User: The target is a cyclophilin-like domain-containing protein from Sphingobacterium: MKLKITKGDKVITAILYENPTTRDFIAQLPLTVDMEDFAGKEKIFYPPKKLSTTERKAVSDPKIGDINVYAPWGNIAIFYGSYSGSRDLIRIGKITEGMDSFNVTGTVKNVYFELVEQ
The starting binder is a nanobody, numbered sequentially: QVQLQESGGGLVQAGGSLRLSCAASGRTSSIKAMGWFRQAPGKEREFVAAIRWSSGITNYADSVKGRFTISRDNAKNTVYLQMNSLKPEDTAVYYCAAPVLDSSDSRSDYWGQGTQVTVSS

In silico complex, binder last:
């Protein structure tokens, strides 16, 4: 499954993995959200509906471009900086193109998320 | 800045109940969620429960589902954790937490000082 993220005139592409958390995210698309910066290494937002957190595996190979859910708060986190794995993170996908568009500090307004055909 | 103050901890026998409170003060308009974590001696801090401020969506650790209930009072900037059917393994320091929104110091979430809960058999 492919995800298209539109930030102004920039397009970012990602792949989404198959799991219960990802299915709950996909069911809420399309979305327009403001993304906030967390710790200078990730952009986050809170989906309007609950995401399943019942299938967890520790993130053992953290990479820049990862798209995770932080299970305690239920937020989407897109990592543009290095991070350590955690049992509280659920992998839902990864950025495949356009990652540099998130390598800015501060809030990013009006980011459009949509599922696209593969 | 946001300050978090827990209350309601104590000693209780197994099978008993306690209600924890966490009051938020300071720049509370930025709060998107609040919740509880706990840390038992010799263990890592673990998630317990959280509630999203505006929507009321809740999330619980599997170990506490059906026994603990998180709720909020938006007017008082307060969350509550009702803990029923307590077990000795629930013994821990319980911390209130809230996520940092666009923090300039790049630190983790806001945390309270913690309140001790001890469940005796």
């Amino acid at each position: 499954m492919k995800l298209k993220i539109t930030k102004g005139d920039k397009v970012i592409t990602a792949i989404l993995y198959e799991n219960p958390t990802t299915r709950d995210f996909i069911a809420q698309l399309p979305l327009t959200v403001d993304m906030e910066d967390f710790a200078g290494k990730e952009k986050i937002f809170y989906p309007p509906k609950k995401l399943s957190t019942t299938e967890r595996k520790a993130v053992s190979d953290p990479k820049i471009g990862d798209i995770n859910v932080y299970a305690p708060w239920g937020n989407i986190a897109i990592f543009y900086g290095s991070y350590s794995g955690s049992r509280d993170l659920i992998r839902i996908g990864k950025i495949t193109e356009g990652m540099d568009s998130f390598n800015v500090t501060g809030t990013v307004k009006n980011v459009y998320f949509e599922l696209v055909e593969q | 800045q946001v300050q978090l103050q827990e209350s309601g901890g104590g000693l209780v026998q197994a099978g008993g109940s306690l209600r924890l409170s966490c009051a938020a003060s300071g720049r509370t308009s930025s709060i998107k969620a609040m919740g509880w974590f706990r840390q038992a001696p010799g263990k890592e801090r673990e998630f317990v429960a959280a509630i999203r401020w505006s929507s009321g969506i809740t999330n619980y650790a599997d170990s506490v589902k059906g026994r603990f209930t998180i709720s909020r009072d938006n007017a008082k900037n307060t969350v509550y954790l009702q803990m029923n059917s307590l077990k000795p393994e629930d013994t821990a320091v319980y911390y209130c937490a809230a996520p940092v929104l666009d923090s300039s110091d790049s630190r983790s979430d806001y945390w309270g000082q913690g309140t001790q809960v001890t469940v005796s058999s």
All structures and outcomes here are computed predictions, not laboratory measurements.

The first variant changes the binder's K to Y at position 32 in CDR1 and P to D at position 99 in CDR3. These rest against the target's Y46 and W73, respectively. Does it bind more tightly than the starting design, our parent?

Reply: No, predicted binding is far weaker, with no reliable pose. A charge beside the tryptophan ring or extra bulk at 32 could be responsible.

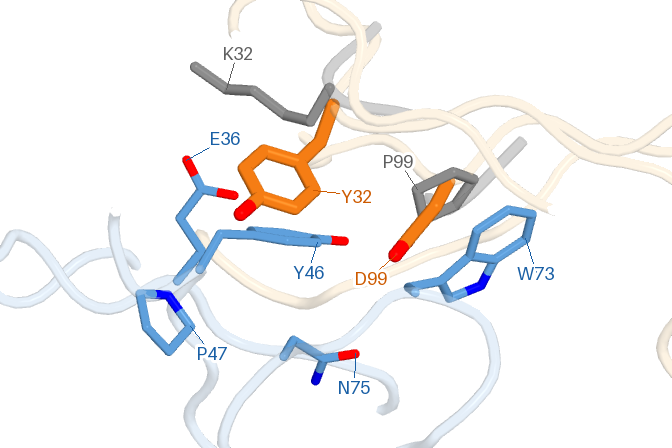
K to Y at 32 and P to D at 99 on the parent's pose, with old side chains gray, new ones orange, and target residues including Y46 and W73 blue. Only one of the repeated predictions is pictured each time, with dashes for its possible hydrogen bonds; the description keeps to bonds found in a majority of the models.

User: Classify P to A at position 99 alone, again beside the target's W73: enhancing, neutral or detrimental?

Reply: Detrimental, by prediction. Alanine still meets W73, but the binder docks differently. Proline's rigid ring may help shape CDR3 in this parent.

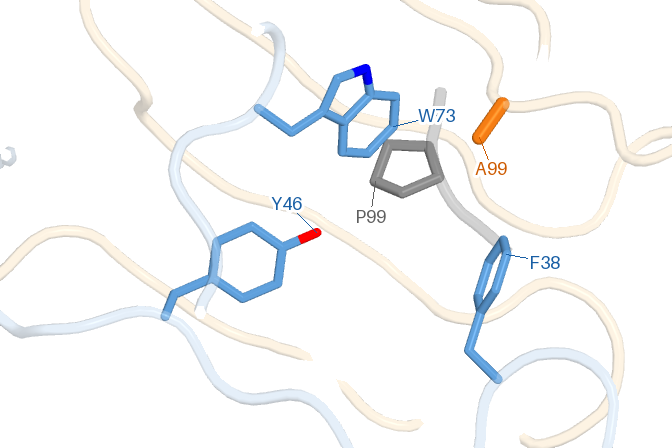
P to A at 99, with target F38, Y46 and W73.

User: How is recognition affected by G to M at position 35 in CDR1 with D to M at position 109 in CDR3? The glycine grazes the target's W73, and the aspartate hydrogen-bonds to it.

Reply: Predicted recognition suffers greatly, and no convincing complex forms. Methionine cannot replace that hydrogen bond and may crowd position 35.

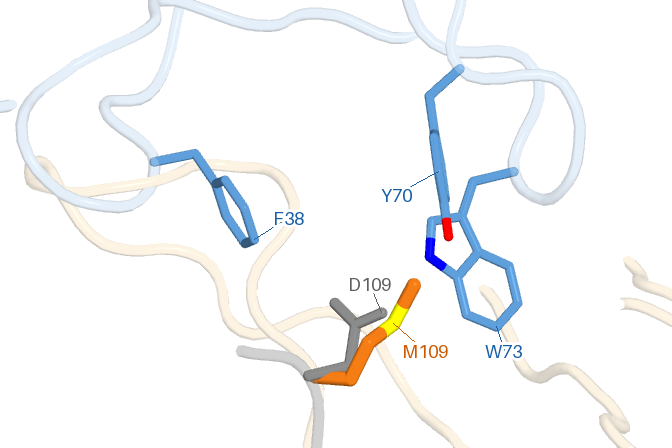
D to M at 109 on the parent's pose, with target F38, Y70 and W73.

User: Is P to A at position 99 with S to D at position 103 likely to hurt? The proline lies against the target's W73, while the CDR3 serine brushes its D37.

Reply: Yes, it likely hurts. In an altered pose, A99 meets the target's F38 and W73, and D103 finds no lasting partner. Like charges might repel near D37, but the alanine is unfavorable even alone.

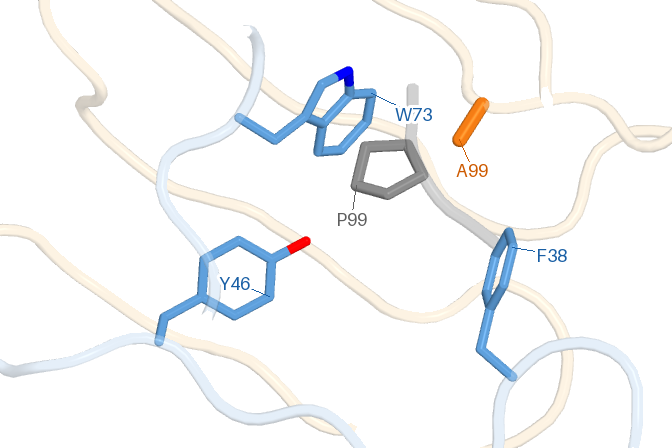
P to A at 99, with target F38, Y46 and W73.

User: Say whether S to I at position 108 helps or hurts. This CDR3 serine only skims the target's F38.

Reply: It is predicted to help, and this variant becomes the parent. Isoleucine also only skims F38, but the binder's neighboring R107 now lies against that ring. The benefit may be indirect, with the branched side chain settling the loop.

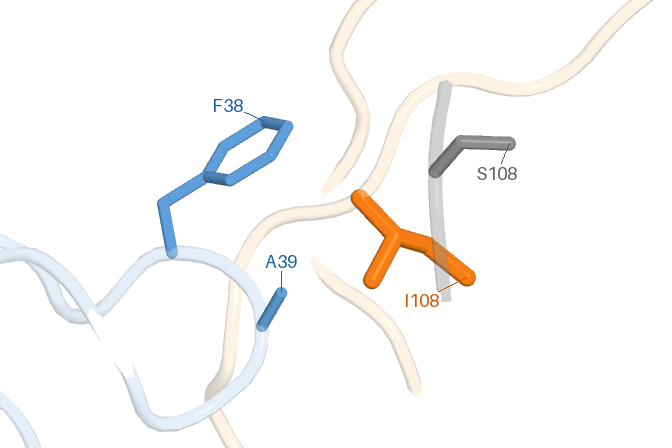
S to I at 108, with the old binder on the new pose, beside target F38 and A39.

User: Does R to P at position 52 in CDR2 tighten binding? The arginine leans on the target's Y46 and hydrogen-bonds to its P47 backbone.

Reply: No, modelled binding is much weaker, without a dependable pose. Proline lacks arginine's reach and hydrogen-bond donors, which this parent seems to need.

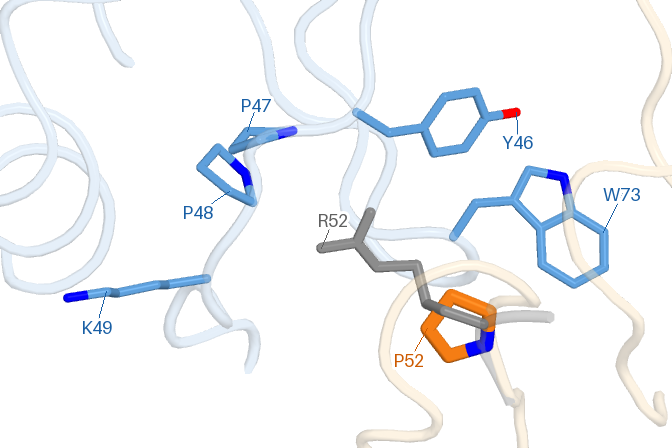
R to P at 52 on the parent's pose, with target Y46, P47 and W73.

User: How would you classify N to T at position 59 in CDR2 with R to W at position 107 in CDR3? The asparagine hydrogen-bonds to the target's T53 and A71 backbone. The arginine forms a salt bridge with the target's E36, makes backbone bonds with D37 and A39, and contacts F38 and I44.

Reply: Strongly detrimental in the prediction, leaving no credible pose. Tryptophan gives up the salt bridge, and threonine may not reach asparagine's partners. Either loss could matter.

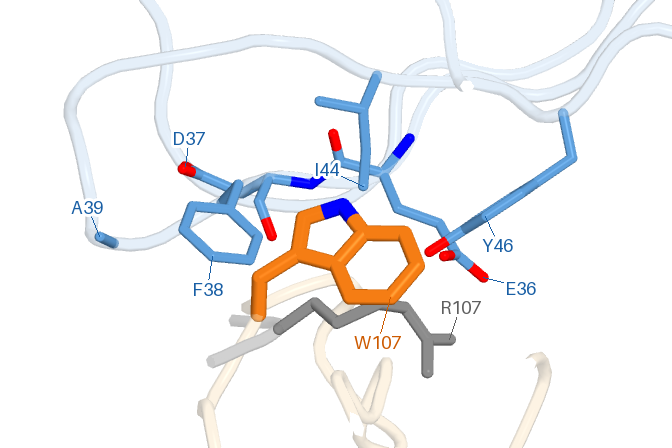
R to W at 107 on the parent's pose, with target E36, F38 and I44.

User: What does A to Y at position 97 do to recognition? This alanine, at the base of CDR3, sits against the target's W73.

Reply: Predicted recognition falls sharply, with no settled pose. A tyrosine ring probably takes up space that W73 needs.

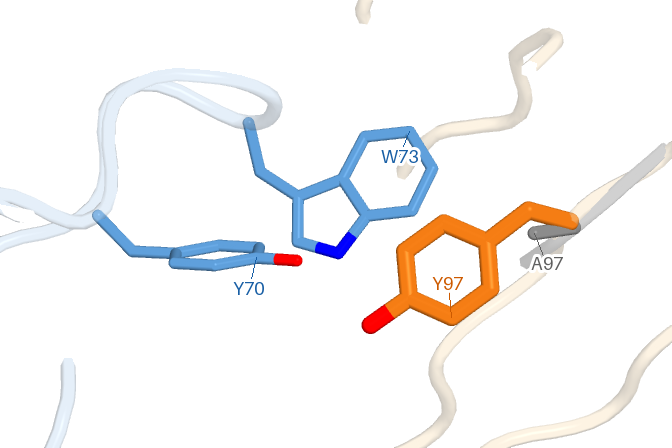
A to Y at 97 on the parent's pose, with target Y70 and W73.

User: With I108 in the parent, would P to A at position 99, against the target's W73, hurt?

Reply: Yes, it likely hurts a great deal. A99 touches the target's F38 and W73 in a different docking arrangement, so keeping the W73 contact is apparently not enough.

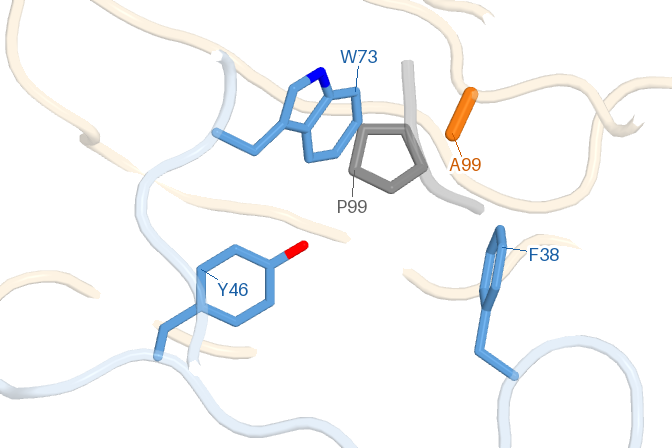
P to A at 99, with target F38, Y46 and W73.

User: Does K to V at position 32 with R to L at position 52 help or hurt? Both original residues contact the target's Y46, and the arginine bonds to its P47 backbone.

Reply: It hurts predicted binding badly. The binder reorients, putting V32 on the target's F38 and L52 on E36 and Y46. These nonpolar side chains find contacts, but those seem a poor exchange for the long, charged originals.

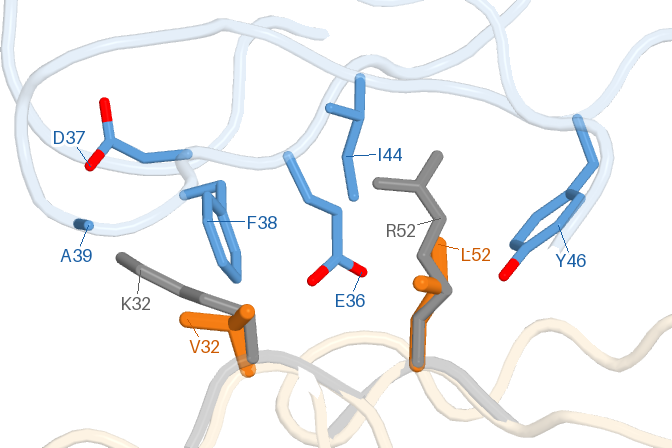
K to V at 32 and R to L at 52, with the old binder on the new pose, beside target E36, F38 and Y46.

User: Is binding tighter with N to G at position 59 and A to D at position 98? The asparagine bonds to the target's T53 and A71, and the CDR3 alanine grazes its W73.

Reply: No, it is predicted to be weaker. The pose changes, with G59 just brushing the target's Y70 and W73, and D98 holding no stable contact. Lost hydrogen bonds or the added charge could explain it.

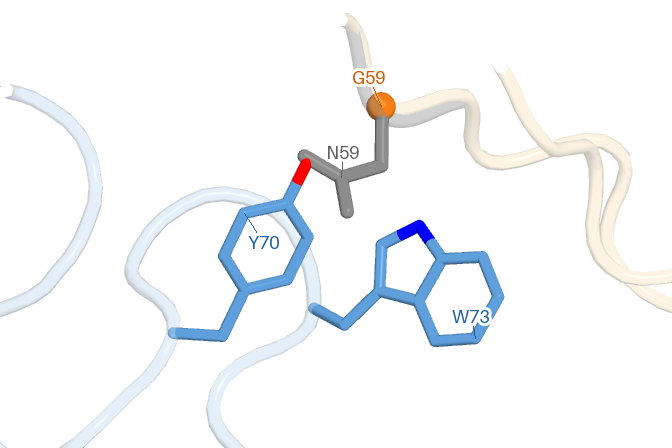
N to G at 59, with the old binder on the new pose, beside target Y70 and W73.

User: Classify R to G at position 52 with A to Y at position 97. The arginine engages the target's Y46 and P47, and the alanine its W73.

Reply: Strongly detrimental, with no trustworthy pose predicted. The tyrosine is already damaging alone, so this says little about glycine.

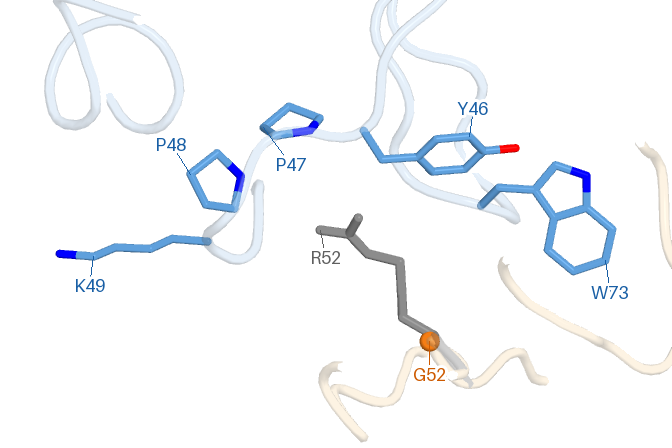
R to G at 52 on the parent's pose, with target Y46, P47 and W73.

User: How does recognition respond to R to Y at position 52 with A to P at position 98? The arginine holds the target's Y46 and P47, while the alanine lightly touches its W73.

Reply: It suffers heavily in the prediction, and no clear pose emerges. Tyrosine may fit poorly in arginine's place, or proline may distort the base of CDR3.

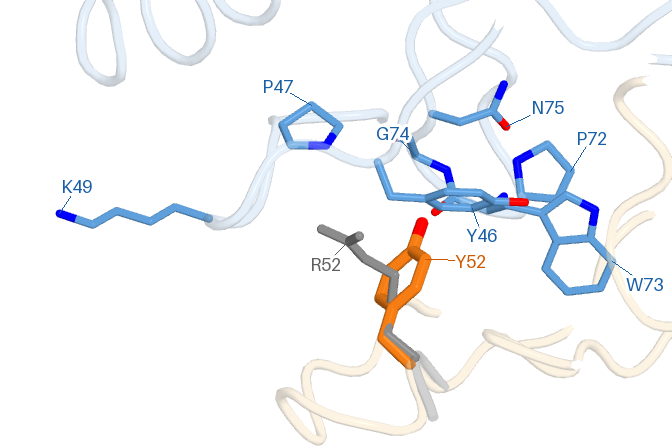
R to Y at 52 on the parent's pose, with target Y46, P47 and W73.

User: Is A to T at position 97 with D to E at position 109 likely to hurt? The alanine rests on the target's W73, and the aspartate hydrogen-bonds to it.

Reply: Yes, it likely hurts severely. T97 scarcely reaches W73, E109 has no consistent partner, and the binder's framework F37 loses W73 too. Even modest enlargements seem to upset the fit around this ring.

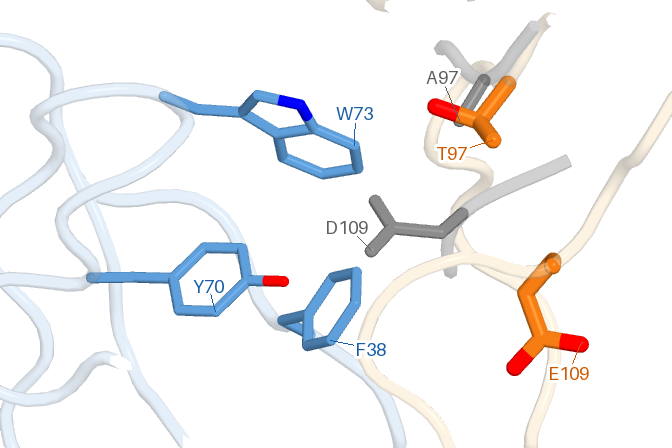
A to T at 97 and D to E at 109, with target F38, Y70 and W73.

User: Say whether A to L at position 33 in CDR1 with D to F at position 109 helps or hurts. Both originals engage the target's W73, by packing and hydrogen bonding, respectively.

Reply: It hurts greatly by prediction, leaving the pose unresolved. The pair removes a hydrogen bond and probably overfills the space around W73.

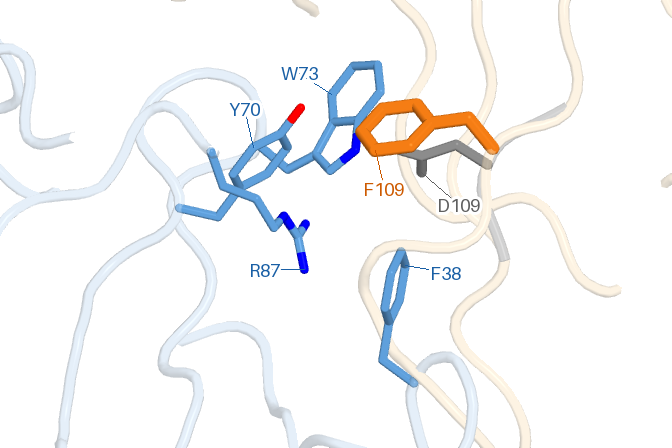
D to F at 109 on the parent's pose, with target F38, Y70 and W73.

User: Do A to F at position 50 and R to V at position 52, both in CDR2, tighten binding? The alanine contacts the target's W73, and the arginine its Y46 and P47.

Reply: No, predicted binding is far weaker, with no reliable docking. Phenylalanine may obstruct W73, and valine cannot supply arginine's hydrogen bond.

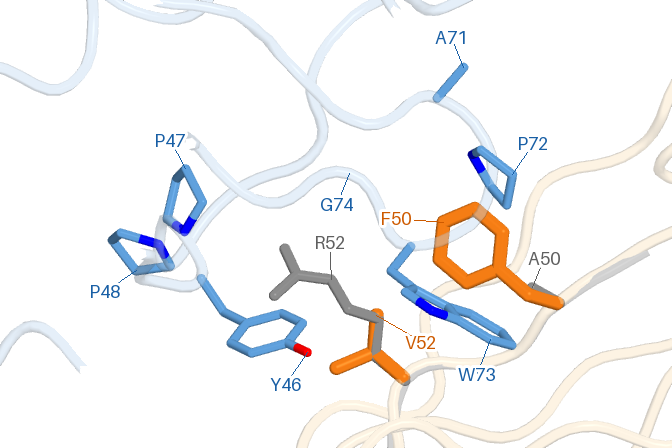
A to F at 50 and R to V at 52 on the parent's pose, with target Y46, P47 and W73.

User: Classify A to G at position 50 with P to A at position 99. Both originals sit against the target's W73.

Reply: Enhancing, by prediction, and this variant becomes the parent. G50 grazes the target's P72 and W73, while A99 stays on W73. The binder's R52 gains packing and a hydrogen bond with W73, and its L101 meets the target's E36, although N59 loses its hydrogen bonds. The alanine alone is harmful in the same parent, so glycine makes the difference, perhaps by letting W73 settle differently.

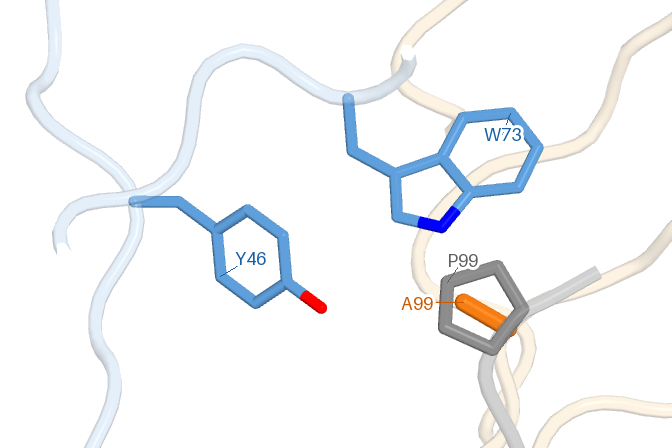
P to A at 99, with target Y46 and W73.

User: What happens to recognition with R to P at position 52 and L to T at position 101? The arginine now contacts the target's Y46 and W73 and bonds to the backbones of P47 and W73. The CDR3 leucine lies on the target's E36.

Reply: Predicted recognition improves, and both changes are kept. The pose shifts, with P52 against Y46 and W73, and T101 only brushing E36. The binder's K32 trades its E36 salt bridge and Y46 packing for contact with F38 and a hydrogen bond to Y46. Its D62 reaches the target's T54, while its F37 leaves W73. Proline's ring can suit aromatic neighbors, but given its earlier failure, it probably depends here on G50, A99 or T101.

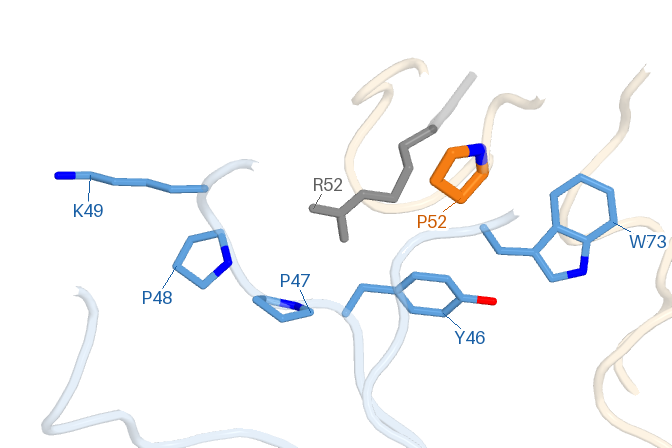
R to P at 52, with target Y46, P47 and W73.

User: Which design is best overall, and what does this target want?

Reply: That last variant, with G50, P52, A99, T101 and I108, has a confidently modelled interface and is predicted to bind far better than the start: QVQLQESGGGLVQAGGSLRLSCAASGRTSSIKAMGWFRQAPGKEREFVAGIPWSSGITNYADSVKGRFTISRDNAKNTVYLQMNSLKPEDTAVYYCAAAVTDSSDSRIDYWGQGTQVTVSS

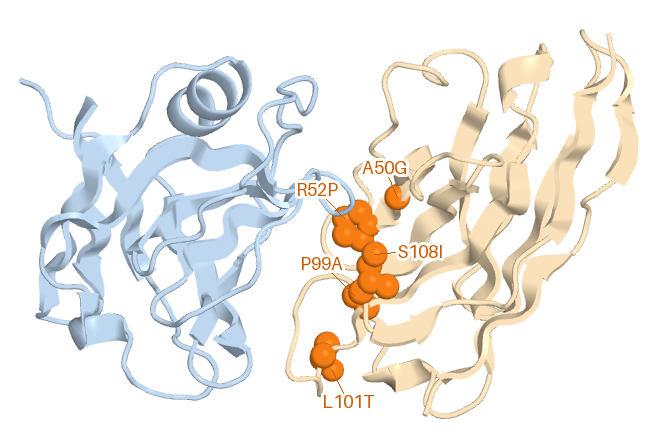
The final complex, with the target pale blue, the binder pale orange and changed side chains as orange spheres.

The predictions favor compact binder residues around the target's W73: A33, P52 and A99 against the ring, and glycine at 50. The target's Y46 takes packing from the binder's P52 and S54 and a hydrogen bond from K32.

Around that center, the binder's aromatic F37 and F47 cover the target's P72, and its I57 and T58 hold the K49 and K50 loop. In CDR3, small, polar S106 meets the target's F38, I44 and E42, while long R107 now lies along Y70 and L89 and bonds to S84 and W73. The binder's E44 pairs with the target's R87, though its D105 sits near the like-charged E42.

The predictions disfavor bulk near W73, most clearly at binder position 97. Every variant enlarging 33, 35 or 50, or replacing D109, also fares badly, though always alongside another change. They favor judging changes in combination, since A99 and P52 each lose alone yet belong to the best design.